# Mutating a minibinder against aminoalkylphosphonate N-acetyltransferase

Target, aminoalkylphosphonate N-acetyltransferase: MNSKVEIRKIQKQDLDFVYKAICELENEVLDFEIFEAIFNENISNPKNLYLIAENEIEALGFISFHTQNLLHHCGLVGEIQEFFIHEKYRGQGVGRLLINEIKDFAEENNLKSIEVTTNKKRVENVAKYESLGFTLSHNKFTIYK

Starting binder, 73 residues: SLSPEEIERLKAFRELLQSAVKYVREGYREGLLTAEEALGKFAFLSYLDANSDGDAEAVAAVEEVFAFIDARR

Predicted complex (target, then binder):
């Protein structure tokens, strides 16, 4: 891609891009009214950071990052909730640009950690996150899927 | 490296793709598509987005999505 990639905060007009991406990732047609309500709430919450990577023509990807104070960290931590790169742009460094913005935000706000959970079925994500500087260090347990 | 004309064509194509996404979503909500069909159309639109330059064939392919849904009204 010859066009410059820019990172910006997500806006309401990005809803359709994000909706289609998440429906495809989940292999499910999500309830749009519920999705839209959550999207609008989350992008307006100052504890969250939602970013779009784009060029002059289209959105290339997005990342969602939620922060919270946790007692056992005695401080603010952040977790990546969604991280999507359009298939056309994978392997071109777009994900690293998004992660770098998250790292800058974390430094500016004195976050104790940047965390991400990935579904065990997506084994390729382990290598991807390790290449971005993450360490596989915890198990996640769930009940009532 | 892209001309102003190429940029405008690609922007128009992206707007058409966005409109098609909305149309598939509405068609599903109206009961005109099954979940499998809606996901198939989303994947098809993503394929065109990734693999075309917004030429006449790609535009026609997106327009077939609208026609597919309209035929079920």
């Amino acid at each position: 891609m010859n066009s410059k990639v820019e990172i910006r905060k997500i806006q309401k007009q990005d809803l359709d891009f994000v909706y289609k991406a998440i429906c495809e990732l989940e292999n499910e047609v999500l309830d749009f009214e519920i999705f839209e309500a959550i999207f609008n709430e989350n992008i307006s919450n100052p504890k969250n950071l939602y970013l779009i990577a784009e060029n002059e023509i289209e959105a290339l990807g997005f990342i969602s990052f939620h922060t919270q104070n946790l007692l056992h960290h005695c401080g603010l931590v952040g977790e990546i909730q969604e991280f999507f790169i359009h298939e056309k742009y994978r392997g071109q460094g777009v994900g690293r640009l998004l992660i770098n913005e998250i790292k800058d935000f974390a430094e500016e706000n004195n976050l104790k950690s940047i965390e991400v959970t990935t579904n065990k079925k997506r084994v390729e994500n382990v290598a991807k996150y390790e290449s971005l500087g993450f360490t596989l260090s915890h198990n996640k347990f769930t009940i009532y899927k | 490296s892209l001309s102003p004309e190429e940029i405008e064509r690609l922007k128009a194509f992206r707007e058409l793709l966005q409109s098609a996404v909305k149309y598939v979503r509405e068609g599903y909500r109206e009961g005109l598509l099954t979940a499998e069909e809606a996901l198939g159309k989303f994947a098809f639109l993503s394929y065109l987005d990734a693999n075309s330059d917004g030429d006449a064939e790609a535009v026609a392919a997106v327009e077939e999505v609208f026609a597919f849904i309209d035929a079920r009204r």

The target site combines helical residues (Asp16, Tyr19, Lys20, Cys23, Glu24, Phe32) with loop residues (Asn27 to Val29, Glu56 to Glu58, His86, Lys88). The binder meets it with two helices, the first contributing residues between Ile7 and Arg29, the second between Leu39 and Ala50.

All structures and binding effects here come from prediction, with no laboratory measurement. Each mutant is built on and compared with the incumbent, the best design so far.

## Ile7→Val and Phe42→Leu

Predicted binding is reduced, and the starting design stays. In that design, binder Ile7 rests against target Glu56, and Phe42 lies across target Tyr19, Lys20, Cys23 and Glu24. Both replacements are smaller and may cover less surface, but the mutant cannot be placed reliably, so its contacts are unknown.

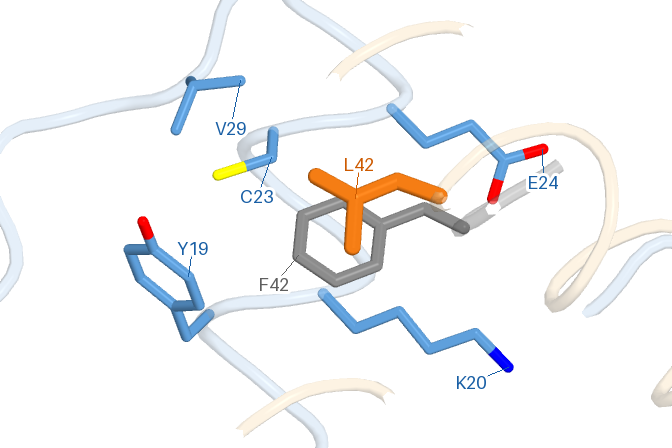
Phe42→Leu near target Tyr19, Lys20, Cys23 and Glu24, with the old side chain gray, the new one orange and target residues blue. Throughout, dashed lines are the polar contacts of just the one model drawn; the description keeps to bonds found in a majority of the models.

## Lys22→Ala and Arg25→Tyr

This pair is expected to reduce affinity and is dropped. Binder Lys22 and Arg25 both form salt bridges with target Asp16, and Arg25 also packs against target Tyr19 and Phe32. Removing both positive charges plausibly costs an anchor, although the mutant's pose is too uncertain to confirm this.

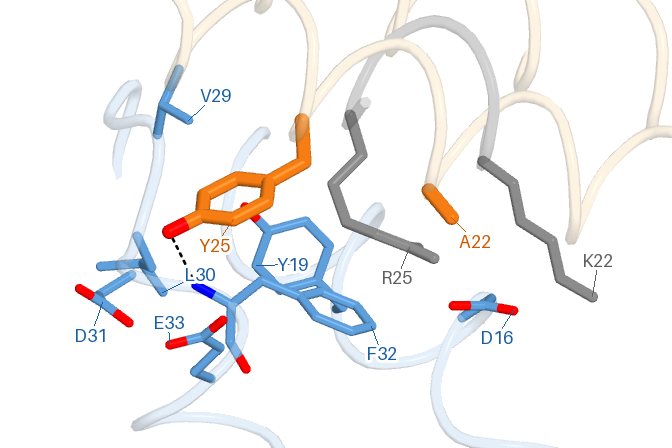
Arg25→Tyr and Lys22→Ala near target Asp16, Tyr19 and Phe32.

## Arg25→Lys and Tyr28→Leu

Predicted binding is reduced, with no dependable pose, and the incumbent stands. Lysine keeps the charge at binder position 25 but lacks arginine's broad, flat guanidinium group. Leucine removes the binder ring that lies on target Val29. Either loss could be responsible.

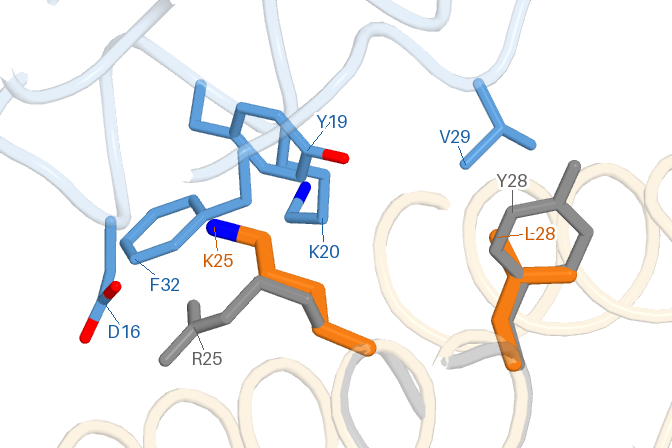
Arg25→Lys and Tyr28→Leu, overlaid on the earlier design's pose, near target Asp16, Tyr19, Val29 and Phe32.

## Ala43→Arg

The mutation is expected to enhance affinity, and this mutant becomes the incumbent. On the binder's second helix, Ala43 only grazes target Glu24. Arginine packs along that residue and hydrogen-bonds to its backbone and to target Asn27. These gains appear to outweigh the contacts lost between binder Leu39 and target Glu28 and Val29, and between binder Phe42 and Glu24.

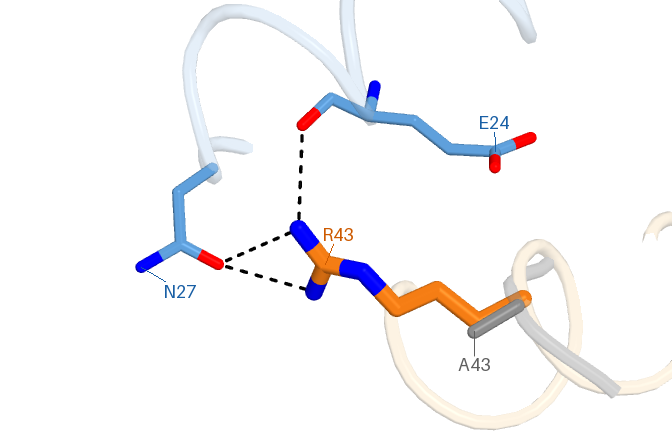
Ala43→Arg beside target Glu24 and Asn27.

## Arg25→Lys and Asp49→Met

Predicted binding is sharply reduced, so neither mutation is kept. Binder Asp49 sits near the like charge of target Glu58 but hydrogen-bonds to target His86. Methionine removes the charge and is a poor hydrogen-bond partner. No reliable pose emerges, as with the earlier Lys25 mutant, which casts suspicion on lysine without isolating it.

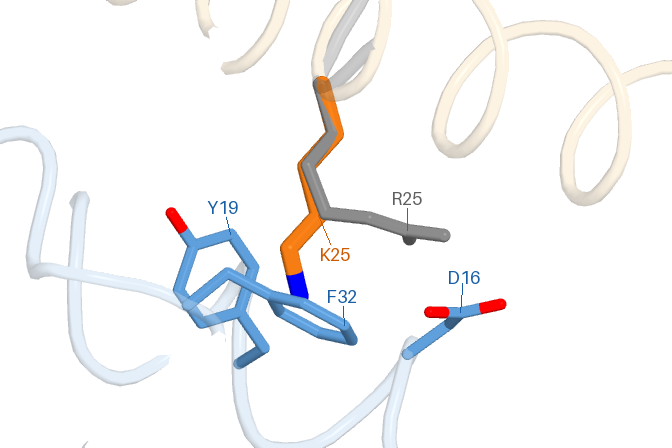
Arg25→Lys, overlaid on the earlier design's pose, near target Asp16, Tyr19 and Phe32.

## Leu17→Gln and Asp49→Glu

Predicted binding is improved, and both mutations join the incumbent. One carbon longer than aspartate, binder Glu49 forms a salt bridge with target Lys20, keeps the His86 contacts and no longer crowds Glu58. That makes it the likelier contributor, since binder position 17 has no stable target contact in either form, but the two effects are not separated.

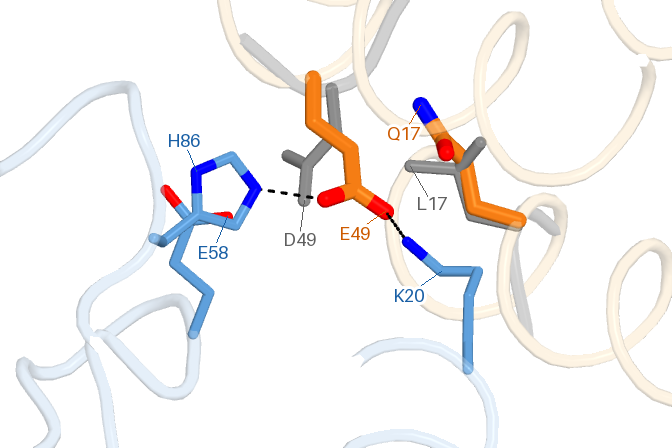
Asp49→Glu and Leu17→Gln, shown with target Lys20, Glu58 and His86.

## Lys11→Arg

Predicted binding is essentially unchanged, and the mutation is set aside. In the incumbent, binder Lys11 only brushes target Glu56 and Ile57. Arginine adds a hydrogen bond to the Glu56 backbone, which seems worth little, perhaps because water competes for it.

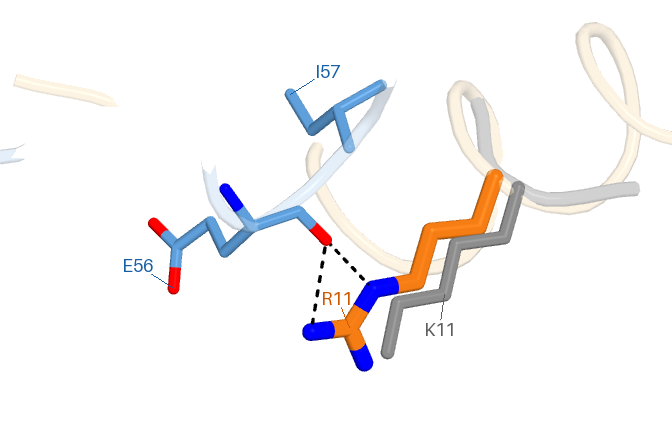
Lys11→Arg beside target Glu56 and Ile57.

## Lys11→Tyr and Arg43→Ser

Together these are expected to reduce affinity greatly, and the incumbent stays. Binder Tyr11 packs on target Glu56 and hydrogen-bonds to its backbone. Nearby, binder Arg14 gains a bond to the target's Ile57 backbone, while binder Ile7 loses Glu56. The short Ser43 hardly reaches target Glu24 and forfeits both of arginine's hydrogen bonds, the more probable cause of the decline.

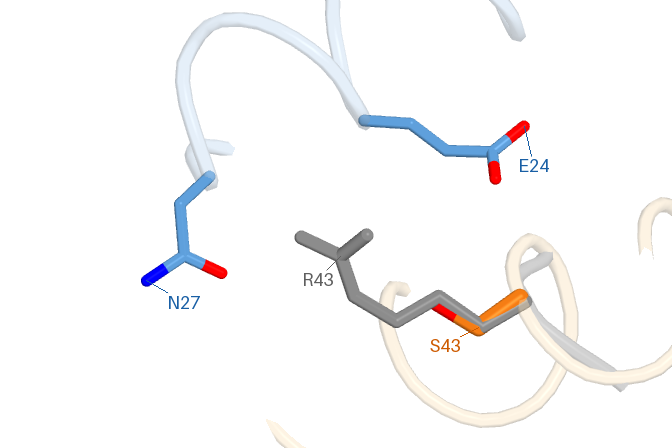
Arg43→Ser beside target Glu24 and Asn27.

## Arg25→Gln

This single mutation is expected to reduce affinity and is not retained. Glutamine still packs against target Tyr19 and Phe32, but being neutral it loses the salt bridge to Asp16. Packing alone therefore seems insufficient here, and the Lys25 mutants hint that charge alone may be too.

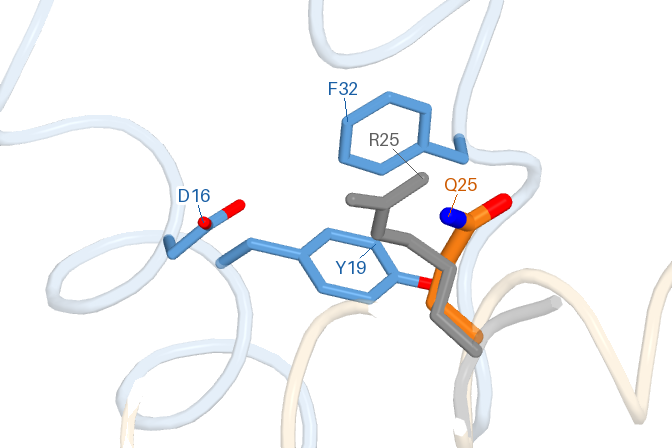
Arg25→Gln near target Asp16, Tyr19 and Phe32.

## Lys11→Arg and Tyr28→His

Predicted binding holds about level, leaving the incumbent in place. Binder Arg11 again bonds to the backbone of target Glu56, and His28 takes over tyrosine's packing on target Val29. A smaller ring apparently serves this contact.

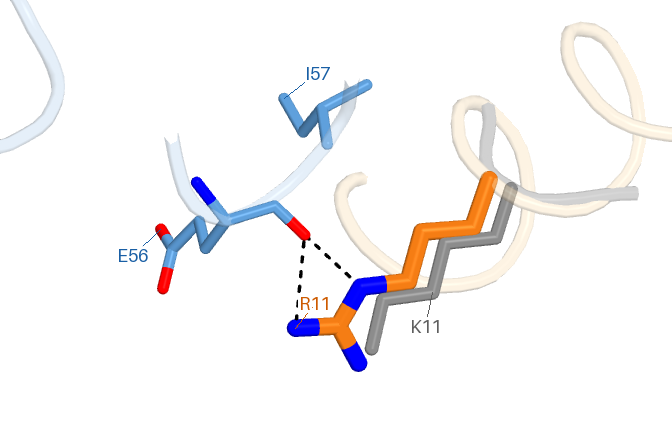
Lys11→Arg next to target Glu56 and Ile57.

## Lys11→Arg and Glu15→Arg

This combination is expected to enhance affinity, and both mutations are carried forward. Binder Arg11 makes the same Glu56 backbone bond that brought no gain by itself, which points to Arg15, alone or in concert with it. Position 15 has no lasting target contact before or after, so contacts do not explain the result. A more positive binder may suit this acidic site at longer range.

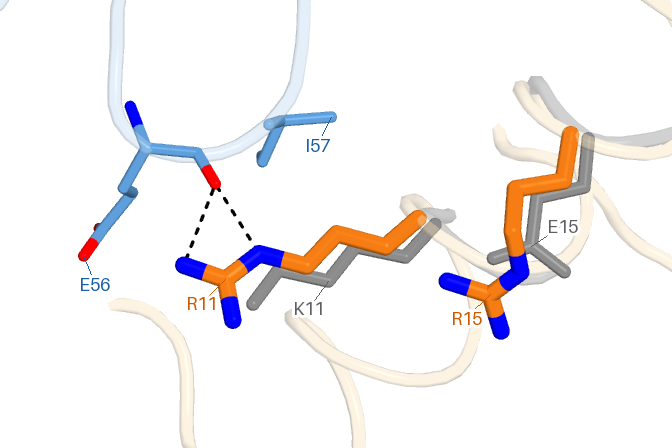
Lys11→Arg and Glu15→Arg, shown with target Glu56 and Ile57.

## Leu39→Val and Phe42→Tyr

Predicted binding is strongly reduced, and the pair is discarded. Binder Leu39 packs on target Cys23 and Asn27, whereas the shorter valine loses Cys23 and touches Asn27 and Glu28. Tyr42 keeps phenylalanine's partners and adds target Glu24.

Elsewhere, binder Lys22 recovers a salt bridge to target Asp16, Val21 loses its contact with Asp16, and Glu49 comes near the like charge of target Glu58. Poorer packing at Cys23 or an ill-fitting hydroxyl could be shifting the interface.

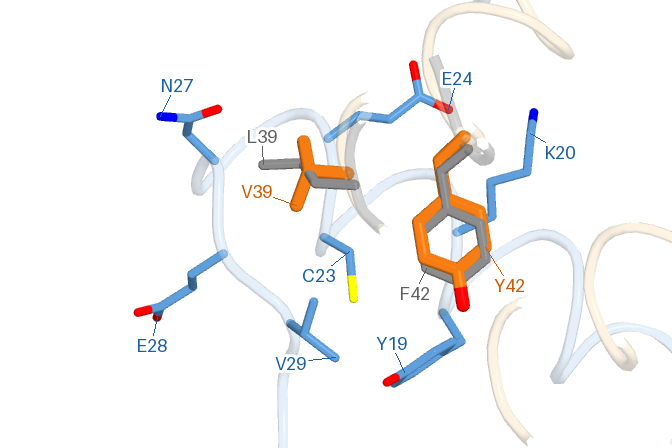
Phe42→Tyr and Leu39→Val near target Tyr19, Lys20, Cys23, Glu24, Asn27 and Glu28.

## Phe13→Leu and Lys41→Phe

Predicted binding is improved, making this mutant the incumbent. Neither binder position touches the target consistently, before or after, so the contacts offer no explanation. Position 13 is on the first helix and 41 on the second, and altered packing within the binder is one possibility.

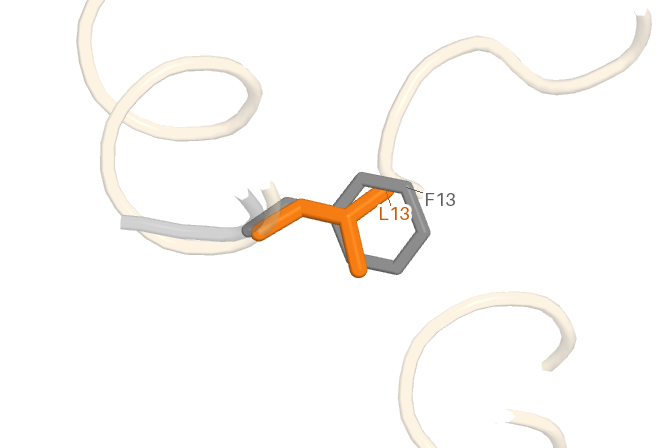
Phe13→Leu, with no target residue close enough to draw.

## Arg43→Ala and Glu49→Asp

Restoring these starting residues is expected to reduce affinity, so the incumbent stays. Binder Ala43 gives up the hydrogen bonds to target Glu24 and Asn27. Asp49 keeps target His86 but loses the Lys20 salt bridge and a backbone hydrogen bond with Lys88, and it again sits near Glu58. This agrees with the earlier gains at these positions.

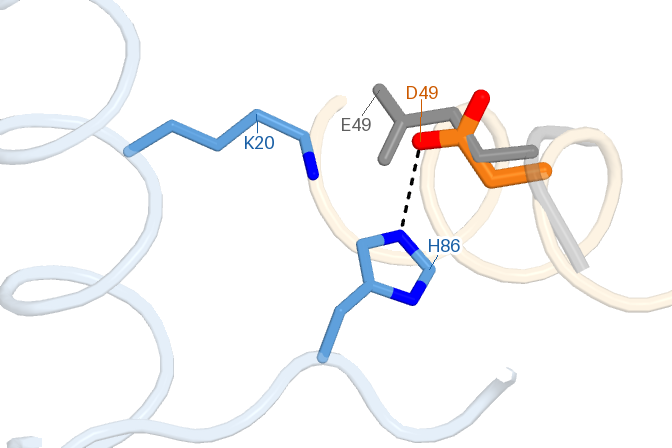
Glu49→Asp near target Lys20 and His86.

## Arg43→Glu and Ala50→Phe

A large reduction in affinity is predicted, and neither mutation is adopted. Binder Glu43 scarcely contacts target Glu24, cannot donate arginine's hydrogen bonds and brings negative charge toward an acidic patch. Where Ala50 makes only glancing contact, Phe50 packs on target His86, Glu87 and Lys88, while binder Glu49 loses its packing on His86. The added bulk either fails to compensate or does harm itself.

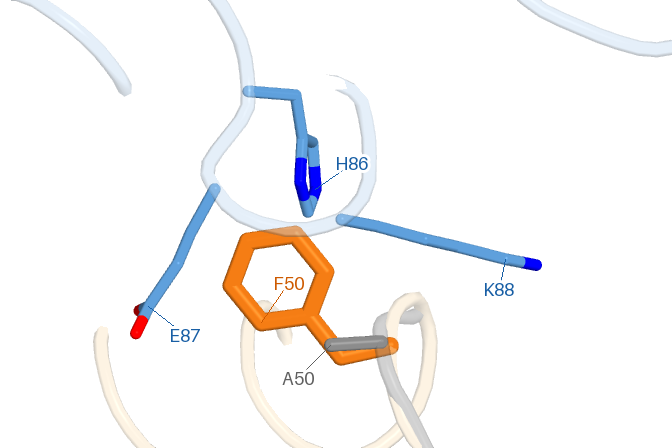
Ala50→Phe against target His86, Glu87 and Lys88.

## Arg11→Lys and Glu49→Asn

Predicted binding is about the same, and the incumbent is retained. Binder Lys11 trades the Glu56 backbone bond for packing on target Ile57. Asn49 loses the bonds to target Lys20 and Lys88 but keeps His86 and hydrogen-bonds to Glu58. Its neutral amide can donate to the carboxylate that aspartate would repel, so avoiding that repulsion may matter more than the salt bridge.

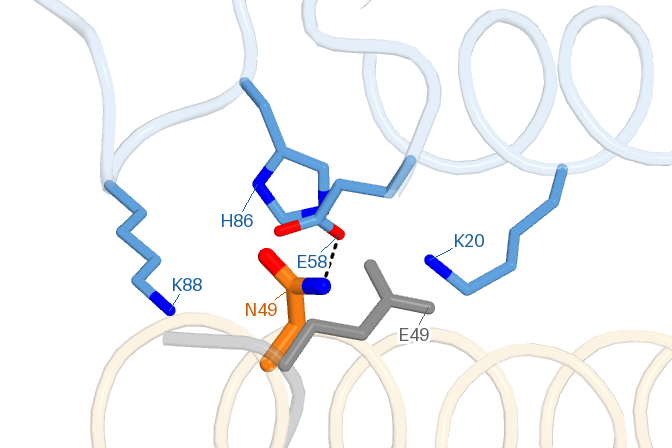
Glu49→Asn among target Lys20, Glu58, His86 and Lys88.

## The resulting design and the target's preferences

The best design overall: SLSPEEIERLRALRRLQQSAVKYVREGYREGLLTAEEALGFFRFLSYLEANSDGDAEAVAAVEEVFAFIDARR

It carries Lys11→Arg, Phe13→Leu, Glu15→Arg, Leu17→Gln, Lys41→Phe, Ala43→Arg and Asp49→Glu. Its interface is modelled with confidence, and its predicted binding is greatly improved over the start.

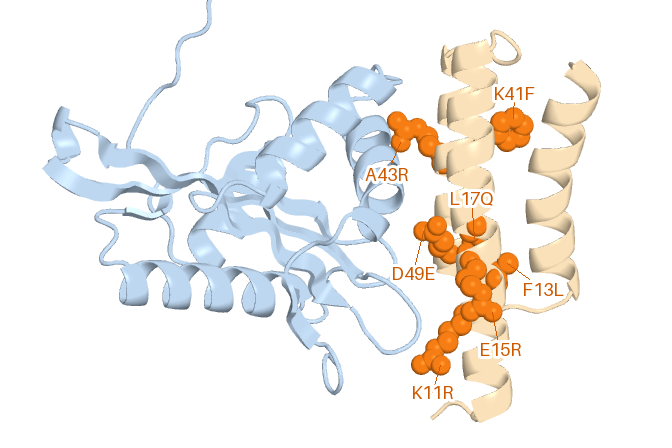
The final complex, with the target pale blue, the binder pale orange and side chains that differ from the start as orange spheres.

The predictions favor two binder arginines, each supported by a single mutation. Arg25 pairs with target Asp16 while packing on Tyr19 and Phe32, and Arg43 hydrogen-bonds to the Glu24 backbone and Asn27. Mutants with glutamine, lysine or tyrosine at 25, or a short or acidic residue at 43, all fare worse.

Binder Leu39 and Phe42 cover the target surface around Cys23 and are best left intact, though they are only tested in double mutants. Position 49 favors a polar partner for target His86 that avoids repelling Glu58, with glutamate or asparagine preferable to aspartate. Position 28 accepts tyrosine or histidine against target Val29, and position 11 accepts lysine or arginine.

Binder Ile7, Leu10 and Arg14 hold the target's Glu56 to Glu58 loop, while Val21 and Ser46 meet target Lys20, but none is tested alone. Some predicted gains also arise away from direct contact, so the modelled interface is only a partial guide.